The target is a DNA/RNA-binding protein Alba-like domain-containing protein from Candida.

Target sequence: MSKSTLDTEYLNQVKGVELELTRKVLKDDSQSELVKTFKITKNDSMKNKIEAILKYINDDKIILMSGLSNSVSKLISICEIVKSKQEGQTLYQYNSLLHIDSTVNPNHKPKQQSETTTNDKHDEEKAVLEEINGSKVFTLPVMYIILTKNPIIHQIELSNWTKQS

Starting minibinder sequence: SSSAEEALIDLLENFVDADSPKIQARAFQILAPFVTDKENIEAFIMTIQEFLKEQAKKEDSDEEIRKGAEEVLAELQEKLAAL

A model of the two together, with the target as the first chain:
């Protein structure tokens, strides 16, 4: 599985999460502009992303941020800086953790420890994929953060999300 | 355990190497709710303990950062004990 295939799976997952959130927010009103999505990458300018996010937060938008694998640290950094710049304002935060399976290890660090013992619930699916591809499958985390001051967030069912207190 | 939890442990290793102590401690707080498997909780605890050990070597270590990480450590230890 190539890196371009991984990028496609990531973009599709982000789109799916964005569409589901947008559908919940819109209800009977077709205001698709309320949800603003930011895919955070290692190469992104933190300053530019923070400025854009702050502008939308101040416009009462619902921010959806995503980070794949090693981009999660930058995602969290951006989130914390945005919150610090909004001190004295109530910001609601919800977190979700998903994953993507890949035959390319994006960390590019060989693991010393083999998979000799695992209780992974995806064990059967992972083993089948490894046999088909002839290579080891790596599970990559994908982090999602919702950040907003818009009180409409209280009217949305987010049971699959973890509220940050 | 889920494969997402194992990937979370790999991610925490990168946080220790690359990010500021404040961001690392906040990452512990954000990520702790997503770890439920016994072996993954144990690995997370070890990661936080190593973080605190490294912070103790610094003369200018921020007390709020240390306390934040200790709170997550206590939360994870309670989760482990409940299994």
């Amino acid at each position: 599985m190539s890196k371009s295939t991984l990028d496609t799976e990531y973009l599709n997952q982000v789109k799916g999460v964005e569409l589901e959130l947008t559908r919940k927010v819109l209800k009977d009103d077709s205001q698709s502009e309320l949800v603003k999505t930011f895919k955070i990458t290692k190469n992104d300018s933190m300053k530019n992303k923070i400025e854009a996010i702050l502008k939308y937060i101040n416009d009462d938008k619902i921010i959806l941020m995503s980070g794949l694998s090693n981009s999660v640290s930058k995602l969290i950094s951006i989130c914390e800086i945005v919150k610090s710049k909004q001190e004295g304002q109530t910001l609601y935060q919800y977190n979700s953790l998903l994953h993507i399976d890949s035959t390319v290890n994006p960390n590019h660090k060989p693991k010393q420890q083999s998979e000799t013992t695992t209780n992974d619930k995806h064990d059967e699916e992972k083993a089948v994929l490894e046999e088909i591809n002839g290579s080891k499958v790596f599970t990559l985390p994908v982090m999602y953060i919702i950040l907003t001051k818009n009180p409409i967030i209280h009217q949305i069912e987010l049971s699959n999300w973890t509220k940050q207190s | 355990s889920s494969s997402a939890e194992e990937a979370l442990i790999d991610l925490l290793e990168n946080f220790v190497d690359a990010d500021s102590p404040k961001i690392q401690a906040r990452a512990f707080q954000i990520l702790a709710p997503f770890v439920t498997d016994k072996e993954n909780i144990e690995a997370f605890i070890m990661t936080i303990q190593e973080f605190l050990k490294e912070q103790a070597k610094k003369e200018d270590s921020d007390e709020e950062i240390r306390k934040g990480a200790e709170e997550v450590l206590a939360e994870l230890q309670e989760k482990l004990a409940a299994l």

All structures and binding outcomes here are computational predictions, not experimental measurements.

## Glu6 to Tyr

How does the Glu6 to Tyr mutant rank against the parent sequence, meaning the best binder so far?

Result: Level with it in predicted binding. Neither side chain makes a lasting target contact from this spot in the binder's first helix, and the change is not kept.

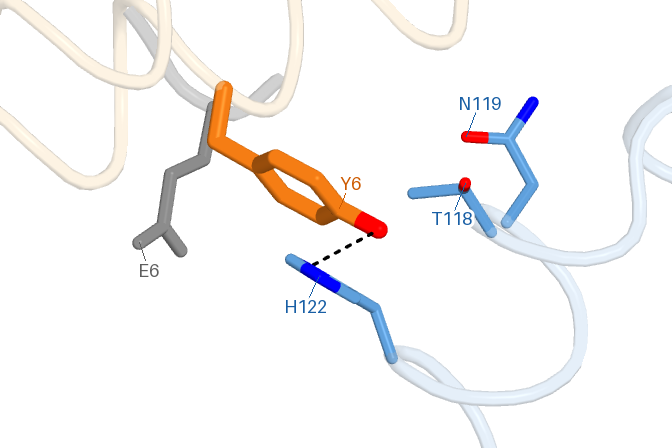
Glu6 to Tyr, with the old side chain in gray, the new one in orange, and target Thr118, Asn119 and His122 in blue. These views use one predicted model apiece and draw its polar contacts as dashes; the description keeps to bonds found in a majority of the models.

## Arg26 to Leu

True or false: changing Arg26 to Leu strengthens binding?

Result: False; predicted binding gets weaker. Arg26, in the binder's second helix, forms a salt bridge with target Glu80. Leucine still touches Glu80 but cannot pair with its charge, which probably costs more than is gained by removing a positive charge near target Lys83.

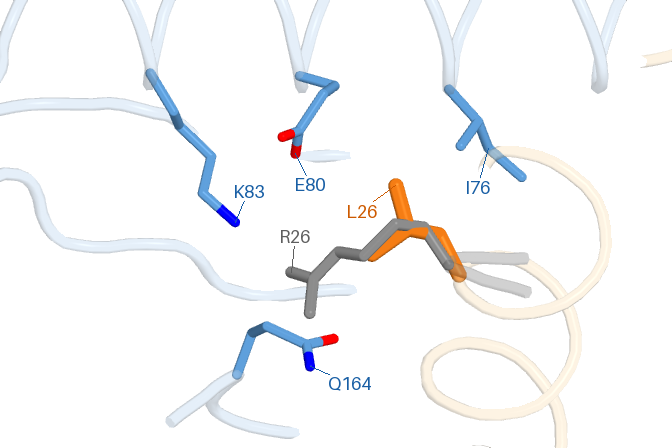
Arg26 to Leu, with target Glu80 and Lys83.

## Ile30 to Met

Does changing Ile30 to Met reduce the binder's affinity?

Result: No, predicted affinity seems steady. Ile30, in the binder's second helix, rests against target Ile76. Methionine also reaches target Met143, Ile145 and Gln164, and the pose shifts, but the wider reach brings no clear benefit. Isoleucine stays.

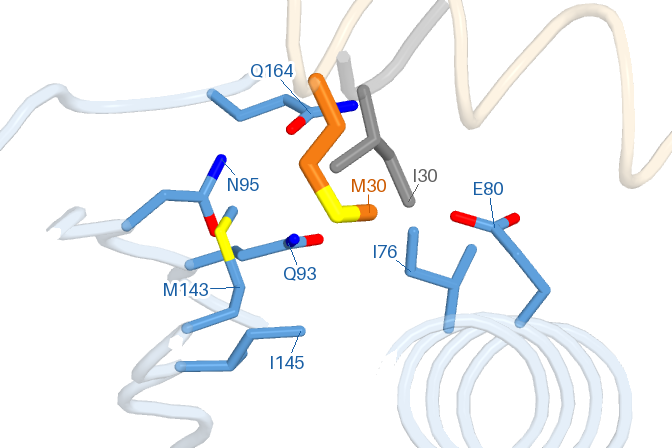
Ile30 to Met, with target Ile76, Met143, Ile145 and Gln164.

## Ile23 to Glu

Where does the Ile23 to Glu mutant rank against the parent sequence?

Result: Below it in predicted binding. Ile23, in the binder's second helix, lies against target Ser77. Glutamate keeps that contact and adds a hydrogen bond to it, which apparently does not make up for replacing a well-fitting nonpolar group with a charge.

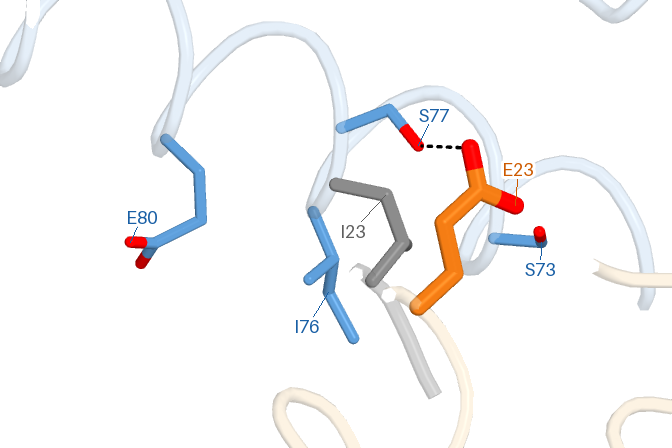
Ile23 to Glu, with target Ser77 and Glu80.

## Ser2 to Ala

Is it true that changing Ser2 to Ala strengthens binding?

Result: No; modelled binding is essentially unchanged. Ser2, in the binder's opening loop, has no stable partner. The mutant gains a backbone hydrogen bond to target Asp120, perhaps worth little so near a chain end, and is not carried forward.

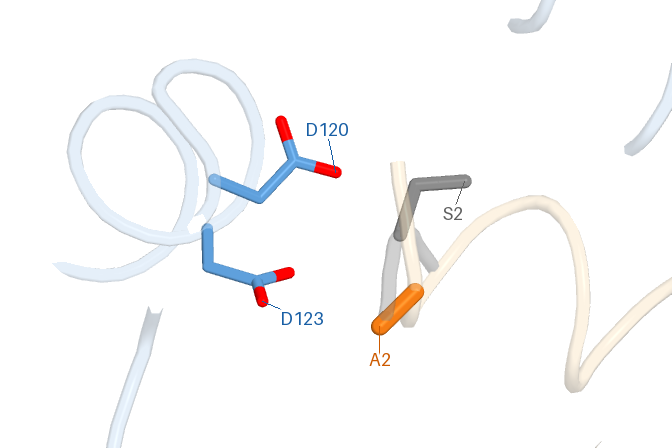
Ser2 to Ala, with target Asp120 and Asp123.

## Ile30 to Ser

Does changing Ile30 to Ser lower the binder's affinity?

Result: No, computed affinity appears to hold. Serine trades packing against target Ile76 for a hydrogen bond to target Gln164. Binder Gln29 also meets that glutamine, while binder Phe34 loses target Met143. The gains and losses may cancel, and the parent sequence stands.

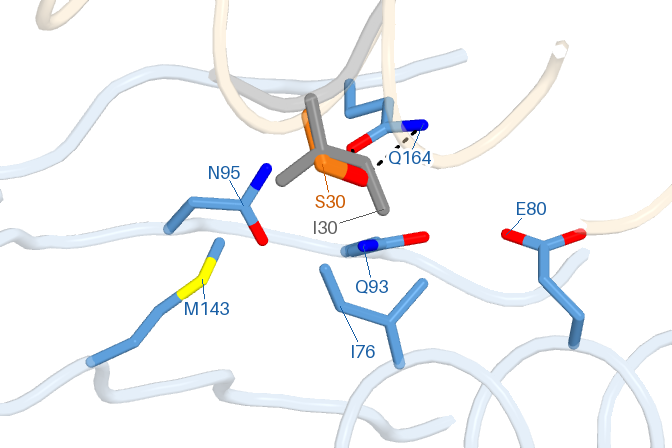
Ile30 to Ser, with target Ile76, Met143 and Gln164.

## Ser1 to Lys

How does the Ser1 to Lys mutant compare with the parent sequence?

Result: About level in predicted binding. The binder's first residue has no persistent target contact in either form, so the new charge finds no partner. Binder Ala4 loses touch with target His99 at no evident cost. Serine stays.

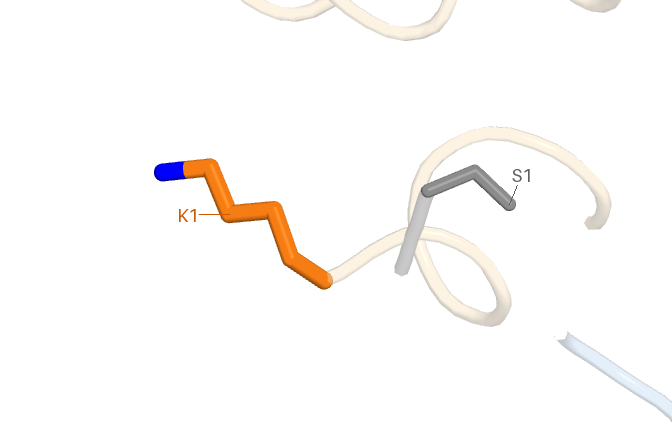
Ser1 to Lys, with no target residue near enough to draw.

## Phe34 to Ser

True or false: changing Phe34 to Ser improves binding?

Result: False; binding is predicted to weaken. From the binder's second helix, Phe34 nestles against target Asn95, Ser96, Leu97, Met143 and Thr162. Serine holds none of these contacts and presumably leaves the patch unfilled. New contacts from binder Leu8 and Leu11 do not compensate.

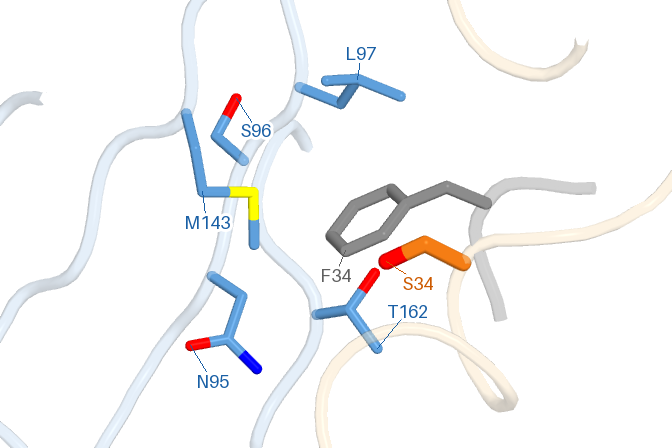
Phe34 to Ser, with target Asn95, Ser96, Leu97, Met143 and Thr162.

## Ser3 to Pro

Does changing Ser3 to Pro reduce the binder's affinity?

Result: No, predicted affinity seems to increase. Ser3, at the start of the binder's first helix, touches target Thr139, and proline adds contact with target His99. Proline is often comfortable in a helix's first turn, so its ring may supply both packing and rigidity. This mutant becomes the parent sequence.

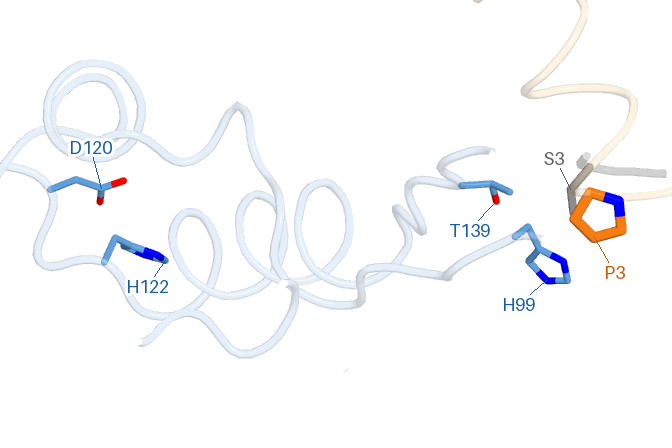
Ser3 to Pro, with target His99 and Thr139.

## Ala7 to Lys

How should the Ala7 to Lys mutant rank against the new parent sequence?

Result: Level with it in modelled binding. Ala7, in the binder's first helix, touches target Thr139 and Pro141. Lysine keeps the proline contact and hydrogen-bonds to target Asn70. The pose shifts, exchanging other contacts in what looks like an even trade, and the change is not kept.

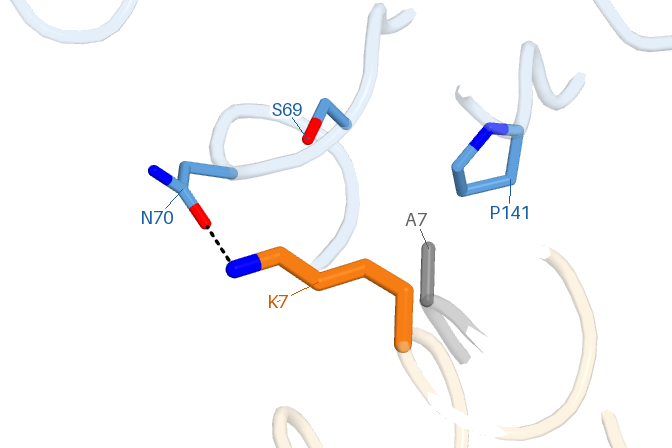
Ala7 to Lys, with target Asn70 and Pro141.

## Ile30 to Arg

True or false: changing Ile30 to Arg strengthens binding?

Result: False; predicted binding gets much weaker. In the current parent sequence, Ile30 contacts target Ile76, Asn95 and Met143. Arginine keeps Ile76 and forms a salt bridge with target Glu80, but sits near the positive target Lys83, and binder Arg26 loses its own bridge to Glu80. Since methionine and serine are tolerated, crowding of positive charge is the likely problem.

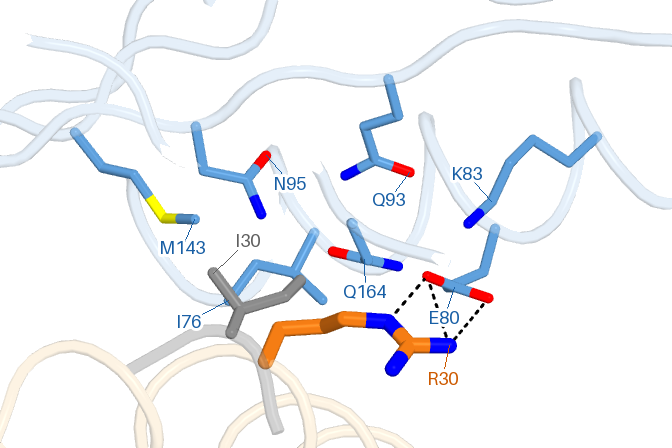
Ile30 to Arg, with target Ile76, Glu80 and Lys83.

## Ile23 to Leu

Does changing Ile23 to Leu cost the binder affinity?

Result: Yes, predicted affinity seems to decrease. Both side chains lie against target Ser77 and Glu80, so the contacts do not explain the loss. With glutamate also faring worse, the site may prefer isoleucine's particular branching.

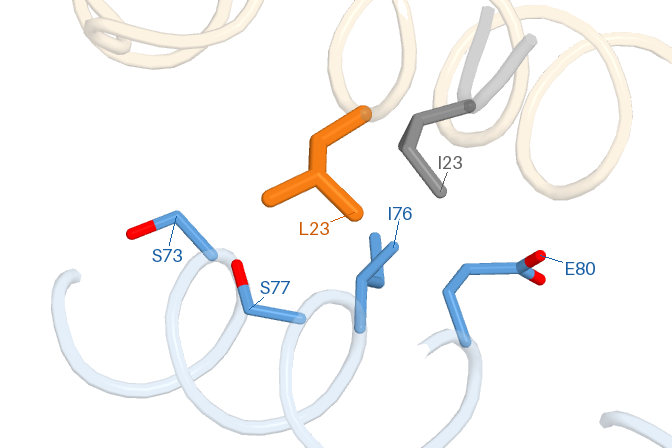
Ile23 to Leu, with target Ser77 and Glu80.

## Phe34 to Tyr

Where does the Phe34 to Tyr mutant stand relative to the parent sequence?

Result: Far below it in predicted binding. Tyrosine preserves the ring's contacts and adds hydrogen bonds to target Thr162 and the backbone of target Asn95 and Ser96, which makes the drop hard to explain. Burying a hydroxyl may be costly here, and binder Arg26 also comes close to the like charge of target Lys83.

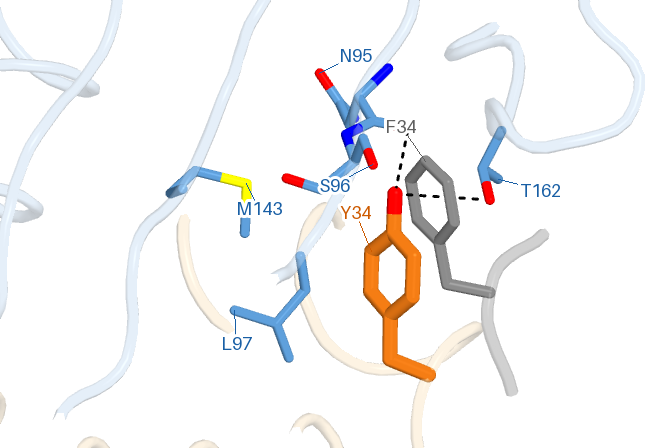
Phe34 to Tyr, with target Asn95, Ser96, Leu97 and Thr162.

## Ala7 to Ile

True or false: changing Ala7 to Ile strengthens binding?

Result: True, predicted binding improves. Isoleucine keeps alanine's contact with target Pro141 and exchanges target Thr139 for Leu140. As the pose shifts, binder Leu8 gains target Val72 and Pro141, while binder Pro3 leaves target His99. Lysine causes several of the same rearrangements without benefit, so the added nonpolar packing may be what matters. This mutant becomes the parent sequence.

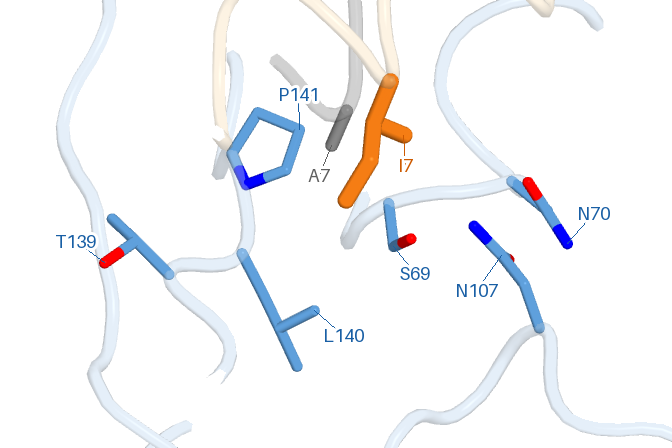
Ala7 to Ile, with target Thr139, Leu140 and Pro141.

## Asp10 to Phe

Does changing Asp10 to Phe reduce the binder's affinity?

Result: Yes, computed affinity seems to fall sharply. Asp10, in the binder's first helix, has no lasting target contact, whereas phenylalanine reaches target Ser69 and Pro141. However, binder Val16, Asp17 and Leu31 lose their respective contacts with target Ser73, Ser77 and Met143, suggesting that the bulky ring unsettles the wider interface.

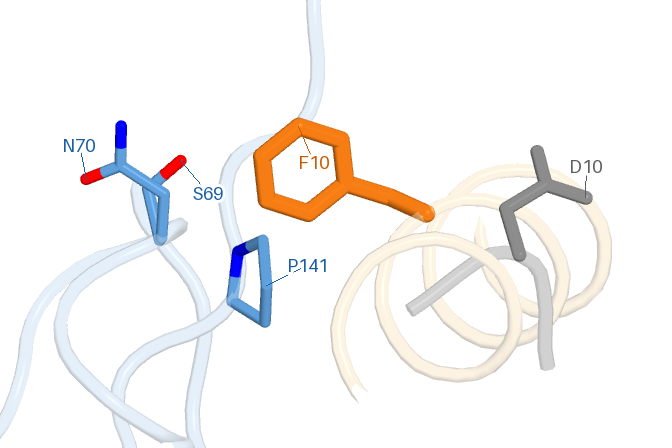
Asp10 to Phe, with target Ser69 and Pro141.

## Asp17 to His

How does the Asp17 to His mutant rank against the parent sequence?

Result: Below it in predicted binding. Asp17, in the loop between the binder's first two helices, hydrogen-bonds to target Ser77. Histidine finds no stable partner, and binder Val16 and Ile23 lose target Ser73 and Glu80, respectively. The aspartate probably helps anchor the loop.

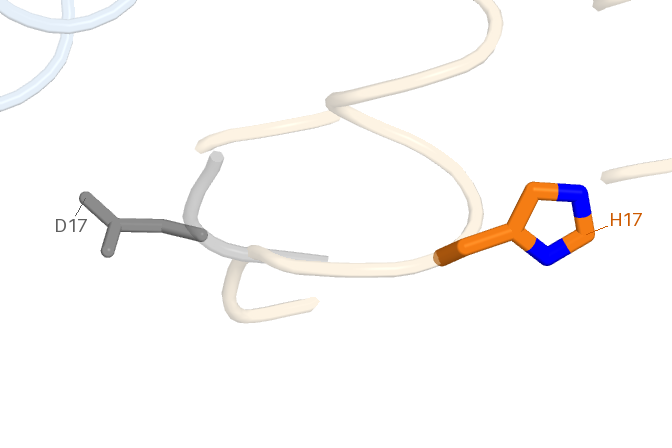
Asp17 to His, with no target residue near enough to draw.

## What does this target want from a binder?

The best design carries Ser3 to Pro and Ala7 to Ile. It ranks far above the start in predicted binding, and its interface is modelled with confidence.

Final sequence: SSPAEEILIDLLENFVDADSPKIQARAFQILAPFVTDKENIEAFIMTIQEFLKEQAKKEDSDEEIRKGAEEVLAELQEKLAAL

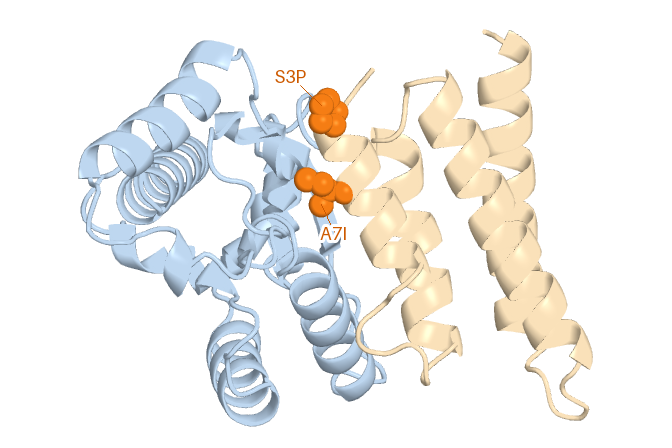
The final complex, with the target in pale blue, the binder in pale orange, and binder Pro3 and Ile7 as orange spheres.

The predictions favor a first helix that starts with proline at position 3 and presents a nonpolar face. Binder Ala4, Ile7, Leu8 and Leu11 together cover target Asn70, Val72, Leu97, Leu140 and Pro141. In the binder's loop, Phe15 and Val16 rest on target Ser73, and aspartate at 17 is favored as a hydrogen-bond partner for target Ser77.

In the second helix, they favor isoleucine at 23, arginine at 26 to pair with target Glu80, and phenylalanine at 34 for the patch around target Leu97. Binder Ala27, Ile30 and Leu31 cover target Ile76, with position 30 also accepting methionine or serine.

The predictions argue against arginine at 30, a bulky ring at 10, and even the conservative substitutions of leucine at 23 or tyrosine at 34. An added hydrogen bond or salt bridge does not in itself improve predicted binding here; the gains come with nonpolar changes early in the first helix.